User: A histidine on the target, a probable glycine cleavage system H protein from Asgard archaea, lies against a tryptophan of the nanobody binder.

The target is: MVKVQKDTELYDVPDDLLYVQFIGTVGHVWVRLENGKARVGITDYGQKQLKEIVYVEVPSTGSEVEMLVFEGENPKSKPIGTIESQKTSIELFSPISGKIEEINDEIEDNPSIINQDPYDDGWIALIDPSNLENEKEKLWTAEKYAQELENL

The starting nanobody is: QVQLVESGGGLVQAGDSLRLSCAASGLTISAFPMGWFRQAPGREREFVASISGIRGRTYGTDSVKGRFAISRDNAKNTMYLQMNSLKPEDTAVYYCAAGGWGGEVEDYQYWGQGTQVTVSS

Structure prediction before any mutation:
């Protein structure tokens, strides 16, 4: 477990996960590789910045999604959903290209599970990757993600 | 390369309305949370309102609730603050900001230079 201290807050960054590049509020998505599939959710940093999550618009099962890439400061890829909290809302982007195989059914009725357990019960989607071997090389390690958080 | 430029400030009388604009370049405003902040002389910069998400959900501080309305035009890459029923207490420099997490000043990555709003009795 990598930990990042910022001011009075401590953020968990599991070292067995991969992370998509972020710019500002865009990104902050973790990936767990499971038998050739990719489980994804919001990082501890992301959910702590959002505060209490009250609504998540998730993609439908069977939807095609694209890995988040940037052109300059702006995301080039389309968002796959929306996360709304008491204080703000952000777009959810996929960390990997593929097809949505499963959505966490708990999210609709209990979106705050993302705040309580972002890396386990708070998972959002399971993706069947379309370009895994090339795209995983572009994902960050926990050390890289933690380093980029410290630069914020 | 990211620039935020406020306009629309000025001197008005209490009860008047103003519309502030924030033109963005180098940043697609629909992809990031956008906010208005204000700073009166001798006071700390404070949150006024924000707009975020593809659906443009808005948030605002209680002191301006019902009087100010934040909006955006994604095609023009411009955010607005409609200020109605202005009071002398609304006198401040108004700043637009982008890339933050709600109402926290320190979370915003990009800032404009500000536009002065002065409300006389």
């Amino acid at each position: 477990m990598v930990k990042v201290q910022k001011d009075t807050e401590l953020y968990d960054v599991p070292d067995d996960l991969l992370y998509v590049q972020f710019i500002g509020t865009v990104g902050h998505v973790w990936v767990r590789l499971e038998n050739g599939k990719a489980r994804v959710g919001i990082t501890d940093y992301g959910q702590k910045q959002l505060k209490e999550i009250v609504y998540v618009e998730v993609p439908s099962t069977g939807s095609e999604v694209e890995m988040l890439v940037f052109e300059g400061e702006n995301p080039k890829s389309k968002p796959i959903g929306t996360i709304e909290s008491q204080k703000t809302s952000i777009e959810l982007f996929s960390p990997i290209s593929g097809k949505i195989e499963e959505i966490n059914d708990e999210i609709e009725d209990n979106p705050s599970i993302i705040n309580q357990d972002p890396y386990d019960d708070g998972w959002i989607a399971l993706i069947d990757p379309s370009n895994l071997e090339n795209e995983k090389e572009k994902l960050w390690t926990a050390e890289k993600y933690a380093q980029e958080l410290e630069n914020l | 390369q990211v620039q935020l430029v406020e306009s629309g400030g000025g001197l008005v009388q209490a009860g008047d309305s103003l519309r502030l604009s924030c033109a963005a370049s180098g940043l697609t405003i629909s992809a990031f949370p956008m906010g208005w902040f204000r700073q009166a002389p001798g006071r700390e910069r404070e949150f006024v309102a924000s707009i975020s998400g593809i659906r443009g959900r808005t948030y605002g501080t209680d002191s301006v609730k019902g009087r100010f309305a934040i909006s955006r035009d994604n095609a023009k890459n411009t955010m607005y603050l409609q200020m109605n029923s202005l009071k002398p207490e609304d006198t401040a420099v108004y700043y637009c900001a982008a890339g933050g997490w709600g109402g926290e000043v320190e979370d915003y990555q990009y800032w404009g230079q500000g536009t002065q709003v002065t409300v006389s009795s």

How should I read what follows?

Model: Every structure and every shift in binding comes from computation, not experiment. Numbering is sequential along each chain, not by antibody convention. Each round modifies the best design so far and is compared with it.

User: Take tyrosine in place of Phe32 and phenylalanine in place of Trp101. Phe32 rests on the target's Val26 and Pro75, and Trp101 on its Thr25, His28, Gln49, Leu50 and Ile90. Does this help or harm binding?

Model: It harms predicted binding badly, leaving no reliable pose. A smaller ring may underfill the tryptophan's patch, but either substitution could be responsible.

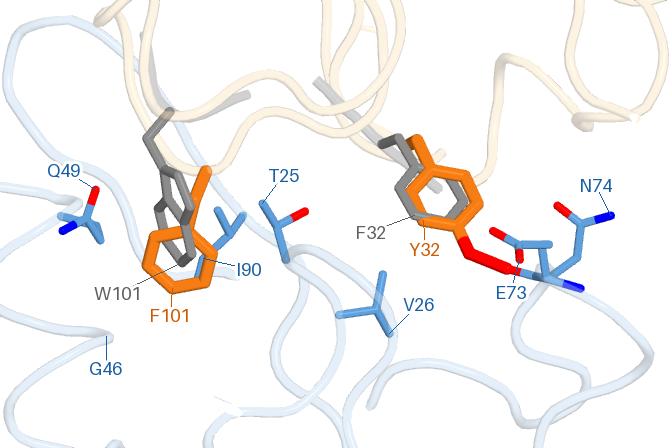
Tyrosine in place of Phe32 and phenylalanine in place of Trp101 near the target's Val26 and Gln49, with old side chains gray, new ones orange and target residues blue. Throughout, dashed lines are the polar contacts of just the one model drawn; only those that persist from model to model count as bonds in the text.

User: Does leucine in place of Phe32, with asparagine in place of Arg55, do anything? Arg55 only grazes the target's Tyr55 and Glu57.

Model: Yes, modelled binding weakens greatly, and the placement becomes uncertain. Losing either a flat ring or a positive charge near glutamate could matter.

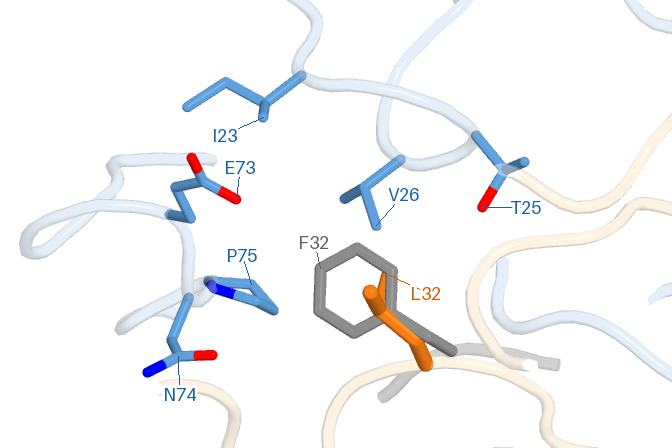
Leucine in place of Phe32, near the target's Val26 and Pro75.

User: What happens with phenylalanine in place of Tyr59 and tyrosine in place of Trp101? Tyr59 hydrogen-bonds to the target's backbone at Ser85 and Thr88 and lies along Gln86 to Thr88.

Model: Predicted affinity falls steeply. Phe59 still packs but has no hydroxyl for those bonds, while Tyr101 keeps only the target's Thr25 and Gln49. Both losses probably contribute.

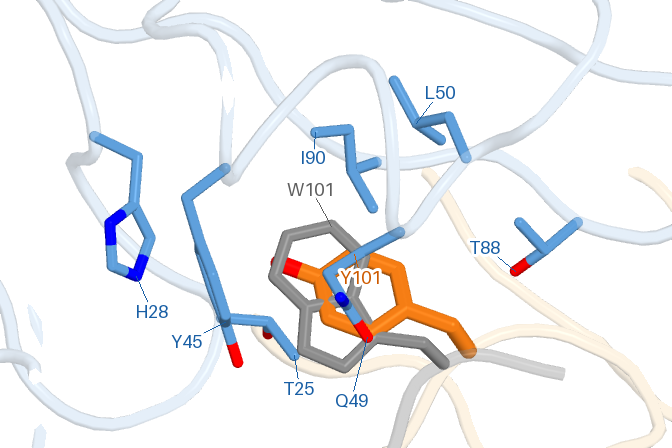
Tyrosine in place of Trp101, near the target's Thr25, His28 and Gln49.

User: Do threonine in place of Arg57 and glutamine in place of Tyr59 help or harm? Arg57 forms a salt bridge with the target's Glu84 and bonds to its Ser85 backbone.

Model: They are predicted to harm severely. No convincing complex emerges, perhaps because threonine lacks arginine's reach and charge while the neighboring ring also disappears.

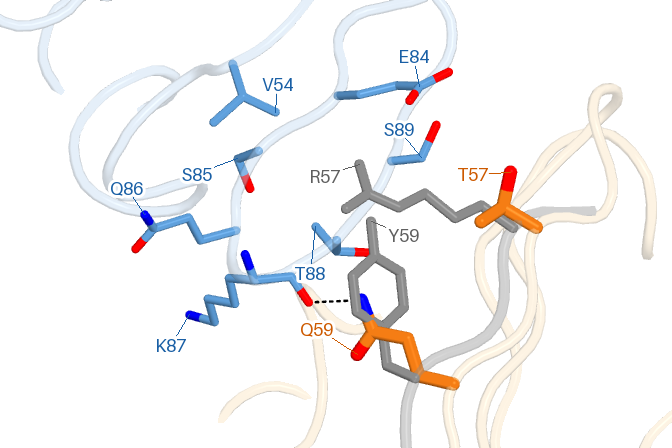
Threonine in place of Arg57 and glutamine in place of Tyr59, near the target's Glu84 and Thr88.

User: Gly100 brushes the target's Thr25, and Asp107 its Gln49. Do glutamine in place of Gly100 and asparagine in place of Asp107 matter?

Model: Yes, computed binding is much weaker, with no trustworthy pose. Such faint contacts don't explain it, though glycine may permit a bend that CDR3 needs.

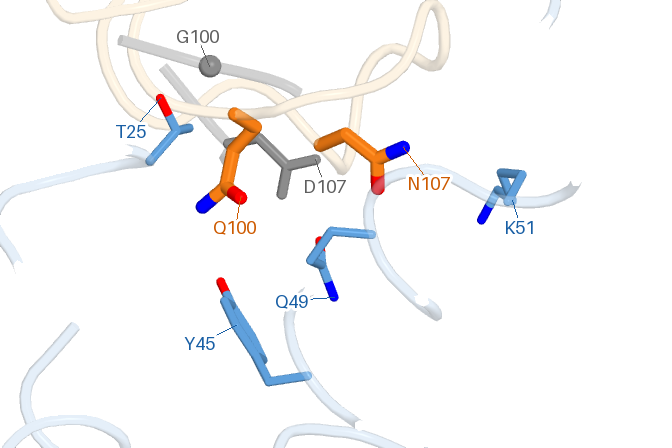
Glutamine in place of Gly100 and asparagine in place of Asp107, near the target's Thr25 and Gln49.

User: What about valine in place of Gly102 and asparagine in place of Gln109? The glycine skims the target's Lys87 and Thr88, the glutamine its Gly24.

Model: Expected affinity drops sharply, and the pose is unresolved. Branched valine might crowd or strain the loop beside Trp101.

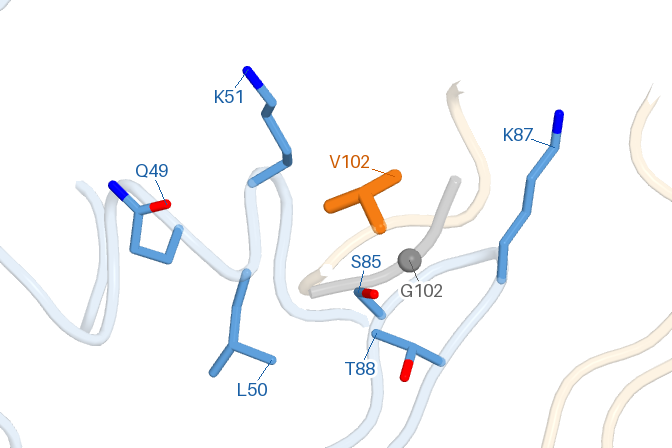
Valine in place of Gly102, near the target's Lys87 and Thr88.

User: Do asparagine in place of Ile54 and glutamate in place of Tyr59 help or harm? Ile54 packs against the target's Glu91 and bonds to it through its own backbone.

Model: Neither, really, in the prediction. Asn54 keeps the backbone bond, and Glu59 hardly reaches the target. The binder's Arg57 gains bonds to the target's backbone at Gln86 and Thr88, and Gly53 gains one at Ser89, possibly compensating. The design stays unchanged.

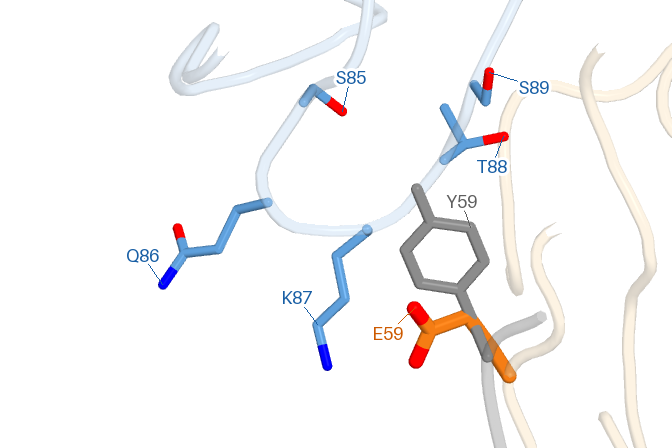
Glutamate in place of Tyr59, near the target's Gln86 and Lys87.

User: Does tyrosine in place of Gly99, with histidine in place of Tyr110, change anything? Gly99 just meets the target's Thr25, and Tyr110 hydrogen-bonds to its Glu73.

Model: Yes, predicted binding weakens drastically, without a dependable pose. A ring may not fit where glycine sits, or shorter histidine may miss Glu73.

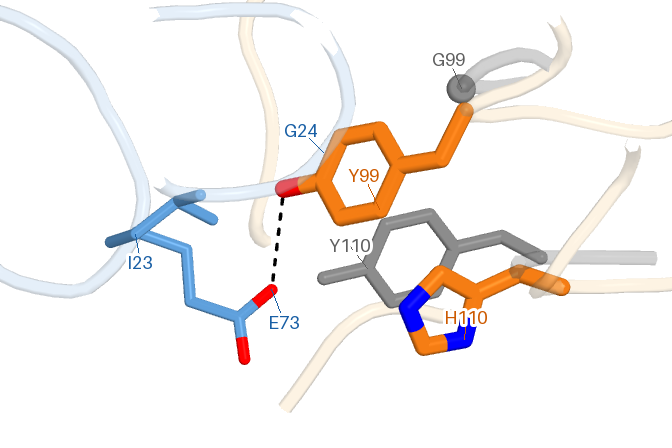
Tyrosine in place of Gly99 and histidine in place of Tyr110, near the target's Gly24 and Glu73.

User: What happens with histidine in place of Thr28 and alanine in place of Ser52? Thr28 hydrogen-bonds to the target's Asn74, and Ser52 to its Thr88 and Ser89.

Model: Modelled affinity rises, and both substitutions carry forward. The binder's His28 keeps the backbone bond to Asn74 and packs against it. Ala52 rests on the target's Ser89, and Arg55 now touches its Glu84. Close packing may repay the lost hydrogen bonds, since polar groups must shed water to form them.

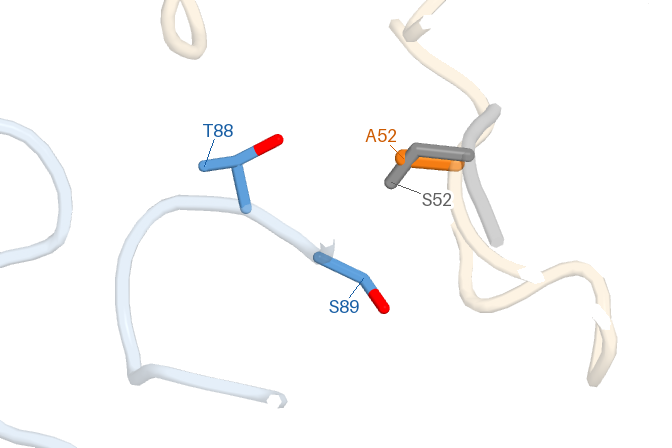
Alanine in place of Ser52, near the target's Thr88 and Ser89.

User: Do tyrosine in place of Phe32 and glutamate in place of Asp107 help or harm? Phe32 still touches the target's Val26 and Pro75, while Asp107 grazes its Gln49 and Lys87.

Model: They help in the prediction, and both stay. Tyr32 remains on Val26 and adds a hydrogen bond to the target's Glu73 backbone, plausibly the source of the gain, since Glu107 makes no lasting contact here. This shifts suspicion for the first round toward Phe101.

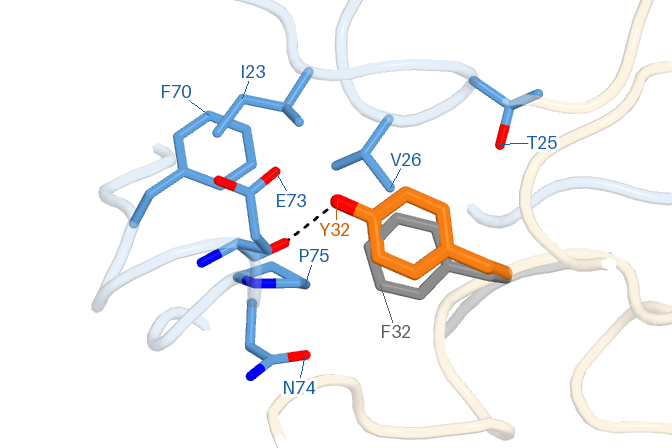
Tyrosine in place of Phe32, near the target's Val26 and Glu73.

User: Arg55 now forms salt bridges with the target's Glu57 and Glu84, and Trp101 also reaches its Tyr45. Do tyrosine in place of Arg55 and proline in place of Trp101 have any effect?

Model: Yes, computed binding weakens enormously, and no credible pose remains. The pair removes a charge and a broad ring, and proline may also distort the loop.

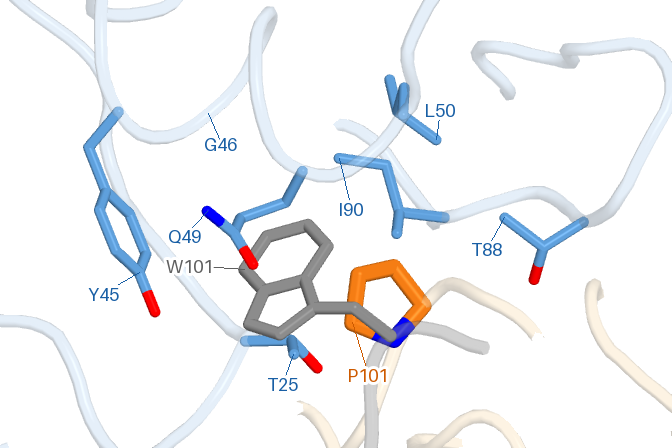
Proline in place of Trp101, near the target's Tyr45, Leu50 and Ile90.

User: What happens with threonine in place of the binder's His28, which lies on the target's Asn74, and phenylalanine in place of Trp101?

Model: Predicted affinity falls a long way. Thr28 regains its original bonding, while Phe101 keeps most of the patch but misses the target's His28. Threonine is compatible with the starting complex, so the smaller ring is the likelier cause.

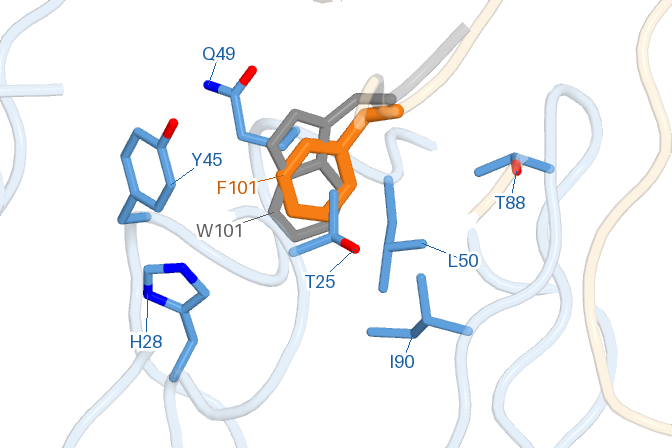
Phenylalanine in place of Trp101, near the target's His28, Leu50 and Ile90.

User: Do glutamate in place of Pro33 and aspartate in place of Tyr59 help or harm? Pro33 sits on the target's Thr25, and Tyr59 on its Lys87 and Thr88.

Model: They do great harm to modelled binding. Glu33 bonds to Thr88, but Asp59 finds no stable partner, and Arg57 loses its salt bridge to the target's Glu84. Added negative charge may suit this acidic neighborhood poorly, although Glu59 is tolerated alongside Asn54.

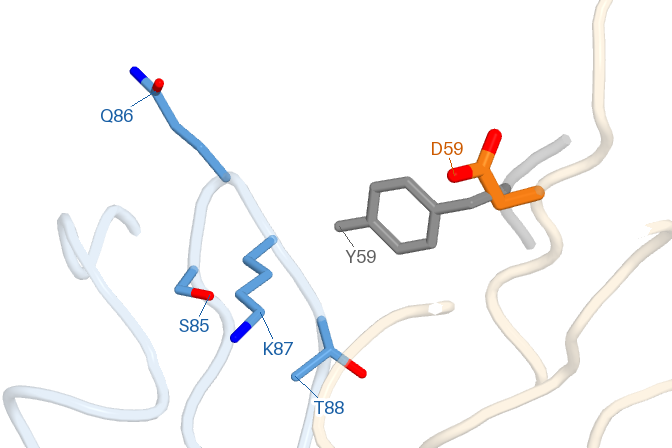
Aspartate in place of Tyr59, near the target's Lys87 and Thr88.

User: Do valine in place of Ala31 and phenylalanine in place of Gly103 do anything? Ala31 touches the target's Pro75, and Gly103 scarcely meets its Lys87.

Model: Yes, they strengthen predicted binding and are kept. Val31 reaches the target's Phe93 as well as Pro75, and Phe103 lies against Lys87. Both probably bury more nonpolar surface, though their shares can't be separated.

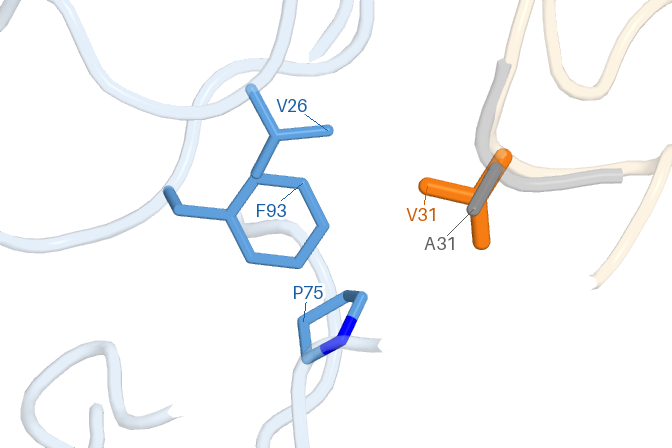
Valine in place of Ala31, near the target's Pro75 and Phe93.

User: What happens with arginine in place of Leu27 and valine in place of Tyr59? Leu27 brushes the target's Asn74, and Tyr59 bonds to its backbone at Ser85 and Thr88.

Model: Expected affinity falls heavily. Arg27 gains nothing, and Val59 loses steady contact. The binder's Tyr32 drops a bond to the target's Ile23 backbone, and Arg55 swaps Glu84 for Glu57. Losing Tyr59 without compensation may explain it, though Leu27 could also support its own loop.

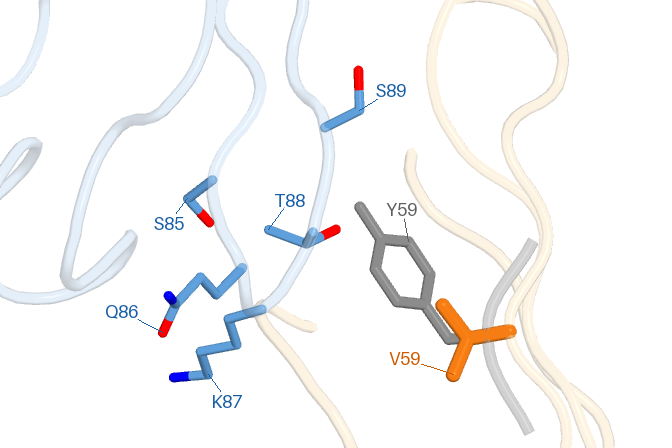
Valine in place of Tyr59, near the target's Ser85 and Thr88.

User: Which design is best overall?

Model: The one that adds His28, Val31, Tyr32, Ala52, Phe103 and Glu107 to the start. Its predicted binding is far better, with a confidently modelled interface.

Its sequence is: QVQLVESGGGLVQAGDSLRLSCAASGLHISVYPMGWFRQAPGREREFVASIAGIRGRTYGTDSVKGRFAISRDNAKNTMYLQMNSLKPEDTAVYYCAAGGWGFEVEEYQYWGQGTQVTVSS

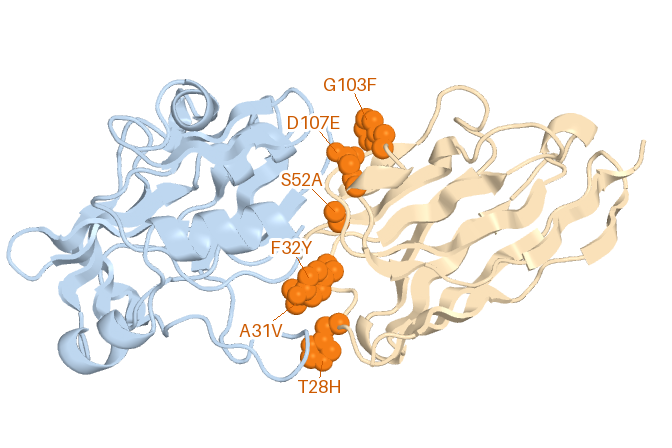
The whole final complex, with the target pale blue, the binder pale orange and side chains that differ from the start as orange spheres.

User: What does this target want from a binder?

Model: The predictions favor tryptophan at binder position 101, spanning the target's Thr25, His28, Tyr45, Gln49, Leu50 and Ile90. They favor arginines at 55 and 57 facing its Glu84, and tyrosines at 32 and 59 that both pack and bond to its backbone, although 59 can be replaced in one pairing.

Around these, they favor close packing: His28 on the target's Asn74, Val31 on Pro75 and Phe93, Ala52 on Ser89, and Phe103 on Lys87, which also forms a salt bridge with the binder's Glu107 in the final model.

They argue against shrinking Trp101, removing those arginines, or enlarging the binder's glycines at 99, 100 and 102. Because the substitutions come in pairs, each individual preference remains an inference.